Student: The target is dTDP-4-keto-6-deoxy-D-glucose epimerase from Oscillospiraceae: MIRPFSFAPAGLAGAYRIRPQRFSDGRGCLCKDYSREIFREAGIDFCPAETFWTESVRGVLRGLHFQRGQDKLVRCVSGRVYDVLADLRPGSATFGRWRAFELSGGSGECLYLPDGVAHGYLALERSVVAYSCGTGYDPAREGGVRWDDPGLAVEWPLEGDARPILSERDRALPGLRELCGGAP

The starting nanobody is: EVQVVESGGGLVQPGGSLRLSCAASGFTFSPSNDILAWYRQAPGNQHERVAIITPAGSKFYPDSVKGRFTISRDNAKNTGYLQMNSLKSEDTAVYYCARIRMDDEDGSVDRYWGQGTQVTVSS

Predicted starting complex, target first:
């Protein structure tokens, strides 16, 4: 069975939900989640320079992160995540808004994020999330906003004690008001 | 006009059951874009989320109600539900249904709350 590439707006300006081309048979599937030519035909000028992946146990929350000058493609390779995008671009028509998507190895859906859209996820089970980034890592350009920022008011499907497992860095991220208003 | 109305509350003895309903009008449930959640608030306390169902149909509960409460929805009736079993006195609260709609066109996120329905668990 063949599922073609499809691209749909993700509700934040310039962000897309992507269903990769997928070929399935009795052995499993081949998933083509990036083609420079196909992306360009869809109006997305994405040229990845670096790839990496994370593995997270259930209840881990990573984000919300961005790196100035960097777009990226995000896919859940294994497991299941609640993936969140937040538009932090001053002057964007969708500034301060967020979207959530449930990504899984079975669905194969990917998210394209333009520069300035922050990303994070909550692992709903043990999961592997893969990233293709338009630039290499640059700590001088990285930033983020707290997962529980009251201005964004992201609705996370937390379970148990309602506190996610966070890194020290993610626990210390600024609120949206501090991030945007702290530089008069 | 968008409206959300909770119903099904009442007085019940410990160990009893209730089924709350969350009817919406002015829009149709969108399985791909809508989050449904149930919250409760006892006097003097903050709202506590007791159930959430994501657009993909994934369901989540805090430990305080896990195994006793079940969230569901019926898209054809534009209605959400909370089945509450093995009720305890600490479940006494006003229960609110929240509908969170994420718009794929303009990026808006709209939250709709009802007026709530009282659940009282008392012998």
């Amino acid at each position: 069975m063949i599922r073609p590439f499809s691209f749909a707006p993700a509700g934040l300006a310039g962000a897309y939900r992507i269903r990769p081309q997928r070929f399935s048979d009795g052995r499993g599937c081949l998933c083509k989640d990036y083609s420079r030519e196909i992306f360009r035909e869809a109006g997305i000028d994405f040229c990845p320079a670096e790839t990496f992946w994370t593995e997270s146990v259930r209840g881990v929350l990573r984000g919300l992160h961005f790196q100035r000058g960097q777009d990226k493609l995000v896919r859940c390779v294994s497991g299941r995540v609640y993936d969140v995008l937040a538009d932090l671009r001053p002057g964007s028509a969708t500034f301060g808004r967020w979207r959530a998507f449930e990504l899984s190895g079975g669905s194969g859906e990917c998210l394209y994020l333009p520069d300035g859209v922050a990303h994070g996820y909550l692992a709903l089970e043990r999961s592997v999330v893969a990233y293709s980034c338009g630039t290499g890592y640059d700590p001088a350009r990285e930033g983020g906003v707290r997962w529980d920022d009251p201005g964004l008011a992201v609705e996370w499907p937390l379970e148990g004690d309602a506190r996610p497992i966070l890194s020290e860095r993610d626990r210390a991220l600024p609120g949206l008001r501090e991030l945007c208003g702290g530089a008069p | 006009e968008v409206q959300v109305v909770e119903s099904g509350g009442g007085l019940v003895q410990p160990g009893g059951s209730l089924r709350l309903s969350c009817a919406a009008s002015g829009f149709t449930f969108s399985p791909s874009n809508d989050i449904l959640a149930w919250y409760r608030q006892a006097p003097g306390n903050q709202h506590e989320r007791v159930a959430i169902i994501t657009p993909a149909g994934s369901k989540f509960y805090p430990d305080s109600v896990k195994g006793r409460f079940t969230i569901s929805r019926d898209n054809a009736k534009n209605t959400g539900y909370l089945q509450m079993n093995s009720l305890k006195s600490e479940d006494t609260a006003v229960y609110y249904c929240a509908r969170i709609r994420m718009d794929d066109e303009d990026g808006s996120v709209d939250r709709y709350w009802g007026q709530g329905t009282q659940v009282t668990v008392s012998s």

Tutor: Every structure and outcome here is a computed prediction rather than a measurement.

Student: Numbering each chain sequentially, what happens with A56R and D104L in the binder?

Tutor: The pair is predicted to be severely damaging. In the starting design, A56 in CDR2 rests against target E102, and D104 in CDR3 forms a salt bridge with target R99. The mutant has no reliable pose. Arginine may be too bulky, and leucine cannot form the bridge, but their effects can't be separated. The starting design remains the current lead.

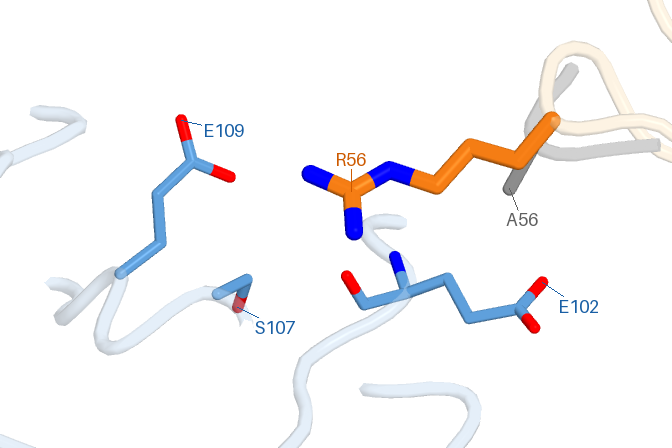
A56R is overlaid on the earlier pose near target E102, S107 and E109, with the old side chain gray, the new one orange and target residues blue. In every panel, a dashed line is a polar contact in that particular model; the description keeps to bonds found in a majority of the models.

Student: What about S108V in CDR3?

Tutor: Predicted affinity is lower, so serine stays. Binder S108 only grazes target R97, and the mutant can't be placed confidently. So light a contact doesn't explain the loss, though a branched valine might restrict the loop's shape.

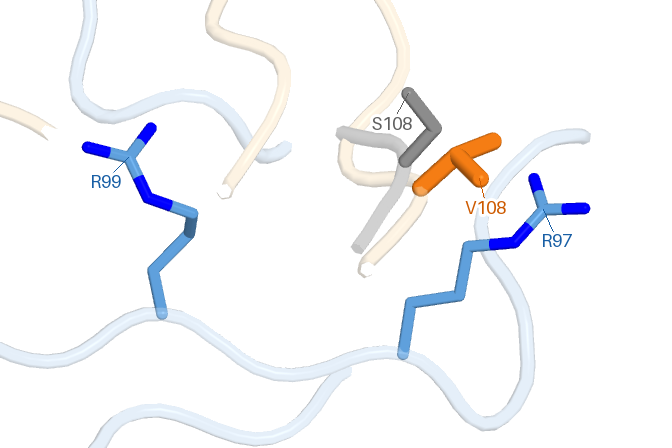
S108V is shown with target R97 and R99.

Student: And I35D together with V109L?

Tutor: Computed binding goes down sharply, and neither is kept. Binder I35 in CDR1 lies against target E155, while V109 in CDR3 leans on target W98. No dependable pose emerges for the mutant. Aspartate could repel E155 and leucine could crowd W98, so either might be responsible.

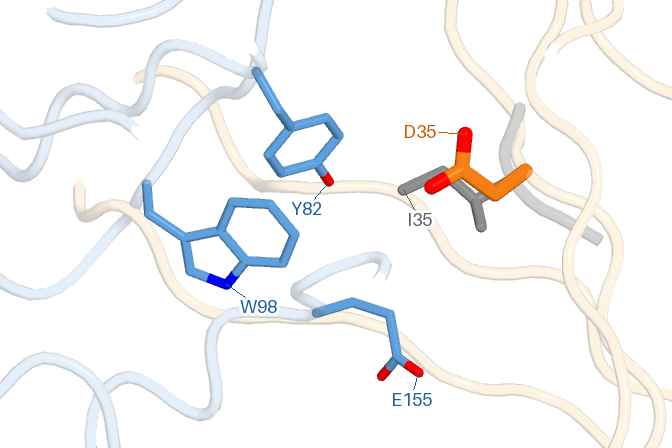
I35D is overlaid on the earlier pose beside target Y82, W98 and E155.

Student: How does A56G fare?

Tutor: It is predicted to bind better, and becomes the current lead. Where alanine rests against target E102, glycine makes a hydrogen bond to it through its backbone. Removing the methyl group may let the CDR2 backbone approach the carboxylate more comfortably. The gain comes even though binder I52 loses contact with target E155, and binder S58 loses its hydrogen bond to target R80.

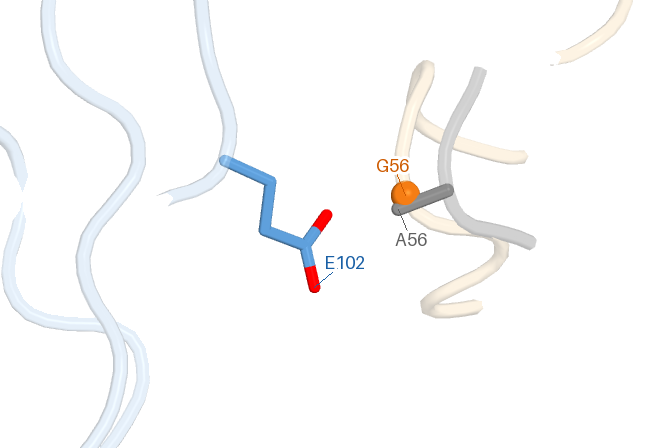
A56G is shown next to target E102.

Student: What does V109L do alone on this lead?

Tutor: It is predicted to destabilize the complex greatly, so valine stays. V109 sits against target W98, whereas the leucine mutant has no convincing pose, which suggests little room for a longer side chain. This mutation could account for the earlier result with I35D, leaving the aspartate's own effect unknown.

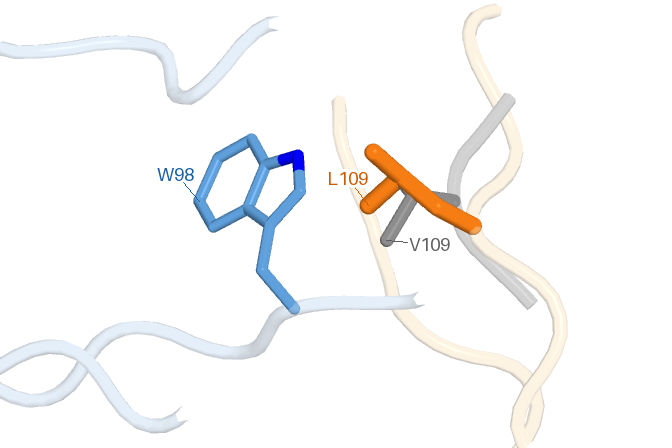
V109L is shown beside target W98.

Student: What about S32E in CDR1?

Tutor: It is predicted to be tolerated, with essentially no change. Serine has no lasting target contact, and glutamate forms a salt bridge with target R17, while binder P62 loses touch with target G160. Pairing charges means shedding bound water, which may cancel the benefit. The current lead keeps S32.

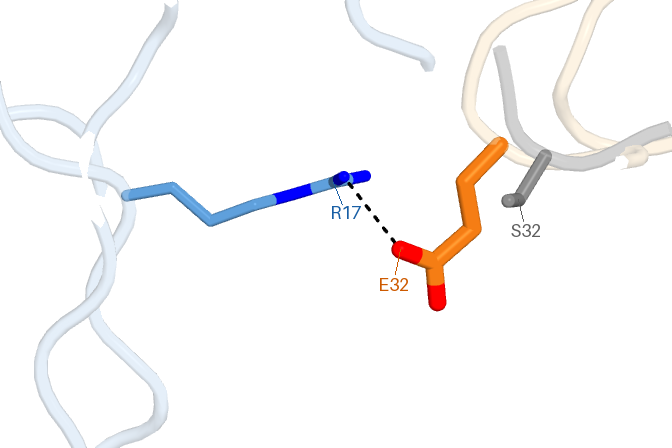
S32E is shown with target R17.

Student: And T54I with D104I?

Tutor: Predicted affinity is higher, and both join A56G in the current lead. In CDR2, I54 gives up threonine's hydrogen bond to target E102 but nestles against Y82, E102 and P157. The tyrosine and proline rings plausibly suit a nonpolar neighbor. In CDR3, D104 has salt bridges to target R17 and R99 and a backbone hydrogen bond with G11 in the previous lead, whereas I104 only brushes P9, A10, G11 and R99.

Elsewhere, the binder's backbone bond to target E102 shifts from G56 to S58, and binder Y61 gains one to target E159. Binder P62 and M102 lose contact with target G160 and A100, respectively. Neither mutation can take the credit alone.

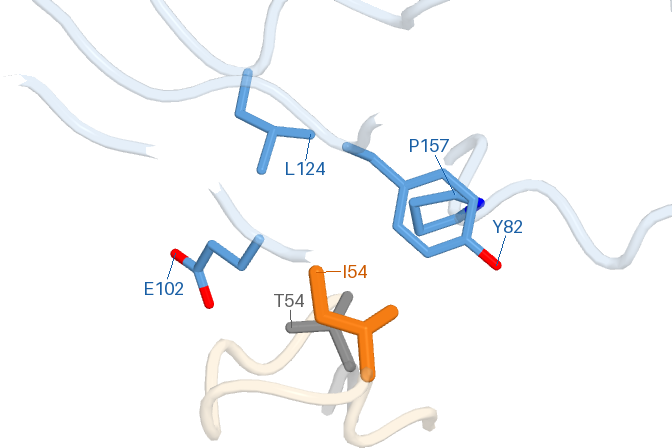
T54I is shown among target Y82, E102, L124 and P157.

Student: What happens with F60R in CDR2?

Tutor: This mutant is predicted to bind worse and is dropped. Binder F60 lies across target L124, P157 and E159. Arginine still reaches L124 and E159, adding a salt bridge to the latter, but loses P157. Binder Y61 also loses its backbone bond to E159. The charge pair seems a poor trade for nonpolar contact with the proline.

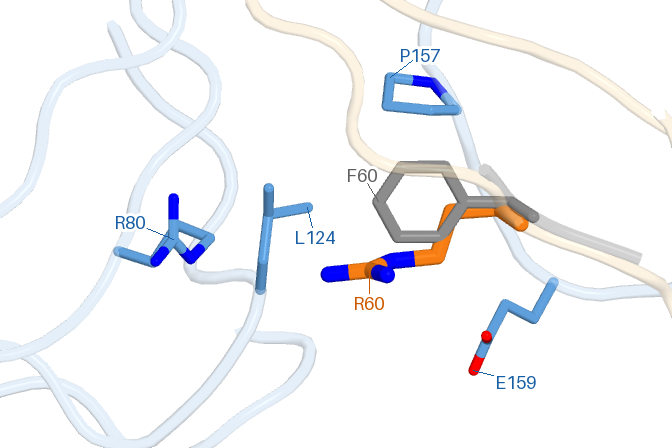
F60R is shown with target R80, L124, P157 and E159.

Student: And F60I?

Tutor: Computed binding is about level, so the current lead keeps F60. Isoleucine loses target L124 but holds P157 and E159. Binder P55 gains contact with target A100 and binder G107 a backbone bond to target R97, while binder D63 comes near the like-charged E159. The Y61 bond disappears here too, so its loss alone is unlikely to explain the arginine result.

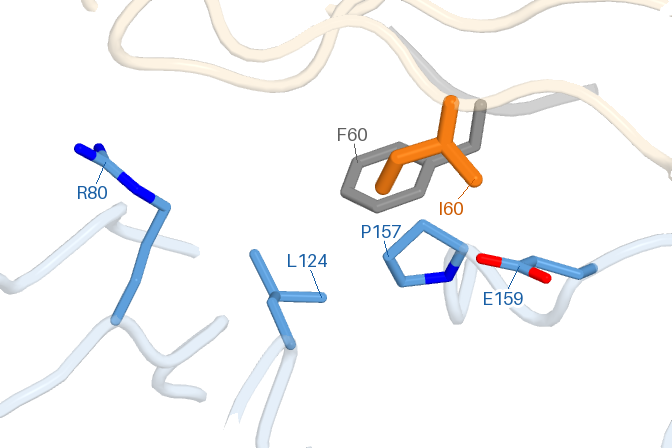
F60I is shown with target R80, L124, P157 and E159.

Student: What about F60L combined with D106Q?

Tutor: Together they are predicted to be damaging, and neither is carried forward. Of phenylalanine's target partners, leucine retains only P157. In CDR3, D106 has a backbone hydrogen bond to target R97, whereas Q106 makes no persistent contact. As with F60I, binder G107 gains a bond to R97 and Y61 loses its bond to E159. The cost could lie in leucine's sparser packing, the glutamine, or both.

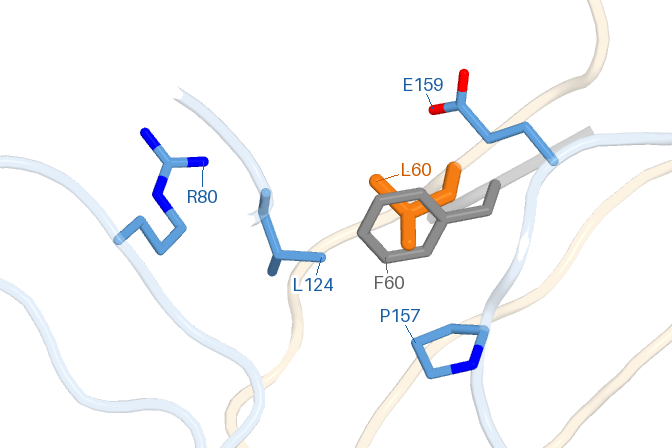
F60L is shown with target R80, L124, P157 and E159.

Student: How do I54F and Y61G fare?

Tutor: Predicted affinity is far lower, leaving the current lead unchanged. Binder I54 fits against target Y82, E102 and P157, and the Y61 backbone bonds to target E159. The mutant's placement is uncertain. Phenylalanine may overfill the site, or glycine may loosen CDR2, but the pair doesn't tell us which.

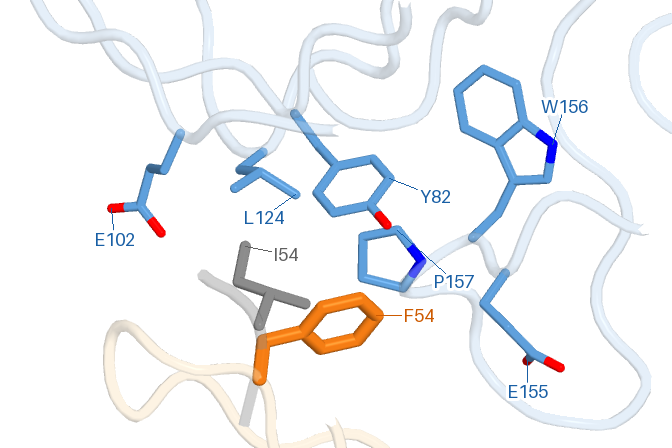
I54F is shown amid target Y82, E102, L124, E155, W156 and P157.

Student: What does G107D do in CDR3?

Tutor: Computed binding goes up greatly, making this mutant the current lead. G107 only skims target G11, T94 and R97, while D107 makes a backbone hydrogen bond to R97. Binder S32 gains a backbone bond to target R17, and binder Y61 and D63 engage target G160. Hydrogen bonds from binder R49 to target L158, and from the S58 and Y61 backbones to target E102 and E159, are lost.

Glycine makes a backbone bond to R97 in the F60I mutant without an overall gain, so that bond is probably not the whole explanation. Aspartate may steady the loop and suit the nearby positive charge.

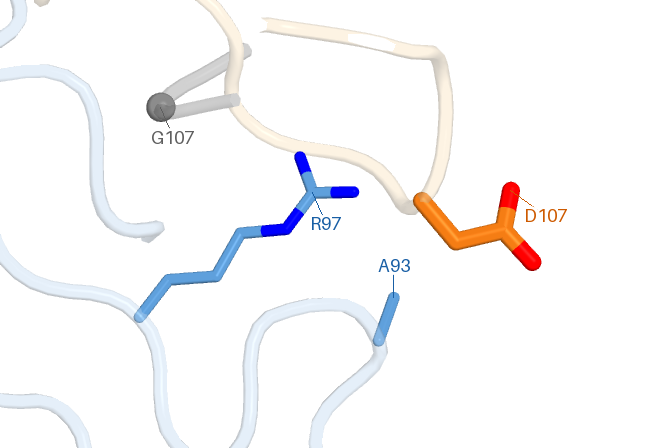
G107D is shown near target A93 and R97, with the old binder overlaid on the new pose.

Student: And R101Q with R111Y, both in CDR3?

Tutor: They are predicted to destabilize the complex, so both arginines stay. Binder position 101 has only a glancing contact with target R99 either way. R111 forms a salt bridge with target E155, which tyrosine scarcely reaches. That lost bridge is a plausible cause, though neither mutation is tested alone.

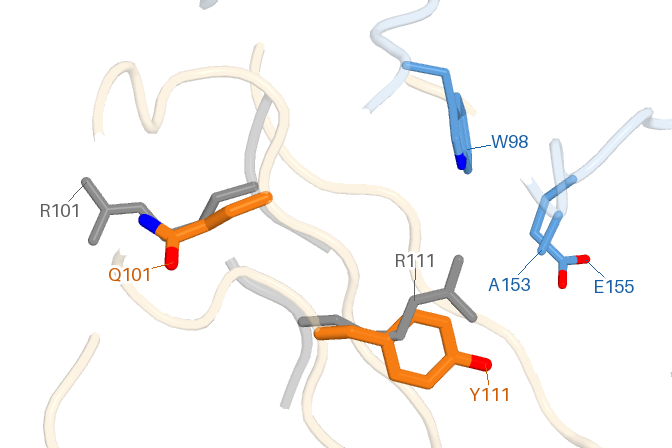
R111Y and R101Q are shown with target W98, A153 and E155.

Student: What about D110S?

Tutor: The mutant is predicted to bind worse and is set aside. D110 in CDR3 lies against target R97 and forms salt bridges with R97 and R99, while serine merely grazes R99. Binder D106 and D107 also lose their backbone bonds to R97, and I100 loses target W98. New contacts from binder P55 to target F101 and binder E105 to target A13 don't make up for this. The aspartate appears to anchor the loop on the arginines.

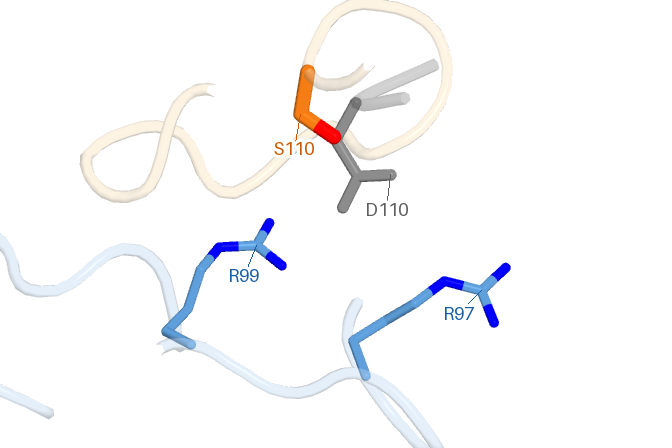
D110S is shown with target R97 and R99.

Student: What happens with S58F and D107N?

Tutor: Computed binding goes down steeply, and both are discarded. In the current lead, S58 in CDR2 hydrogen-bonds to target R80 and E102, and the D107 backbone to target R97. The mutant yields no trustworthy pose. Phenylalanine replaces a small hydroxyl with a bulky ring, and asparagine removes a negative charge; either could matter.

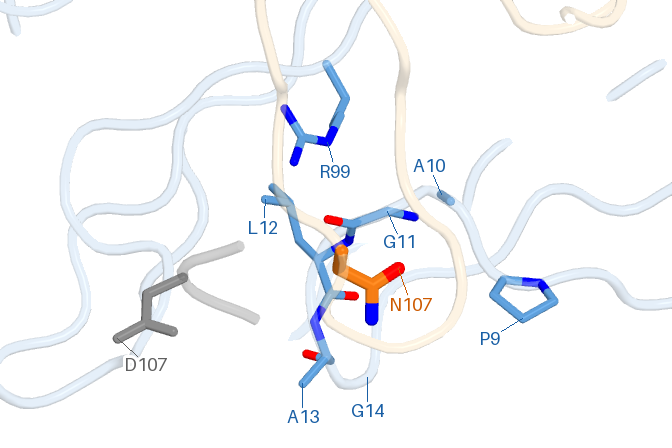
D107N is overlaid on the earlier pose, with target P9 through G14 and R99.

Student: Which design is best overall?

Tutor: The one carrying T54I, A56G, D104I and G107D, which has a confident modelled interface and is predicted to bind far better than the start: EVQVVESGGGLVQPGGSLRLSCAASGFTFSPSNDILAWYRQAPGNQHERVAIIIPGGSKFYPDSVKGRFTISRDNAKNTGYLQMNSLKSEDTAVYYCARIRMDIEDDSVDRYWGQGTQVTVSS

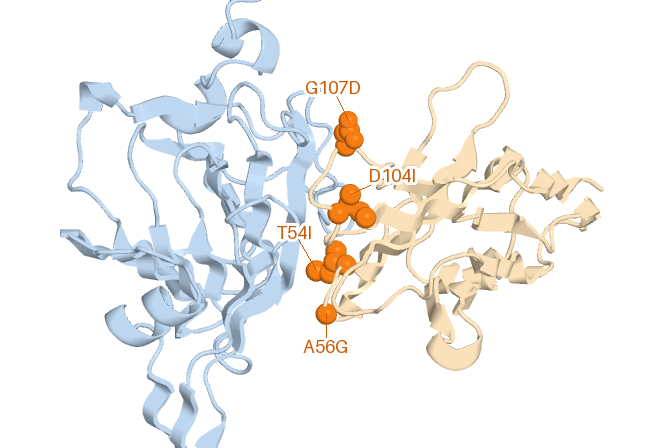
The final complex is shown with the target pale blue, the binder pale orange and the side chains that differ from the start as orange spheres.

Student: So what does this target want from a binder?

Tutor: The predictions favor an acidic CDR3 facing target R97 and R99, with binder D110 supplying salt bridges and D106, D107 and S108 bonding through their backbones. Around target W98 they favor the binder's nonpolar I35, I100 and M102, with a compact valine at 109. Target E155 is met by the positive charges of binder R49 and R111 and a hydrogen bond from Y39.

In CDR2, the favored design has glycine at 56, a small polar serine at 58, and isoleucine at 54 against target Y82 and P157, though that isoleucine's benefit is seen only alongside D104I. At binder position 60, phenylalanine or isoleucine covers target P157 and E159.

The predictions argue against V109L, S108V, F60R and D110S individually. Bulky residues at binder positions 54, 56 and 58, and the loss of R111, are suspect only from paired mutations. A new salt bridge is not enough for a predicted gain, especially when it costs nonpolar packing.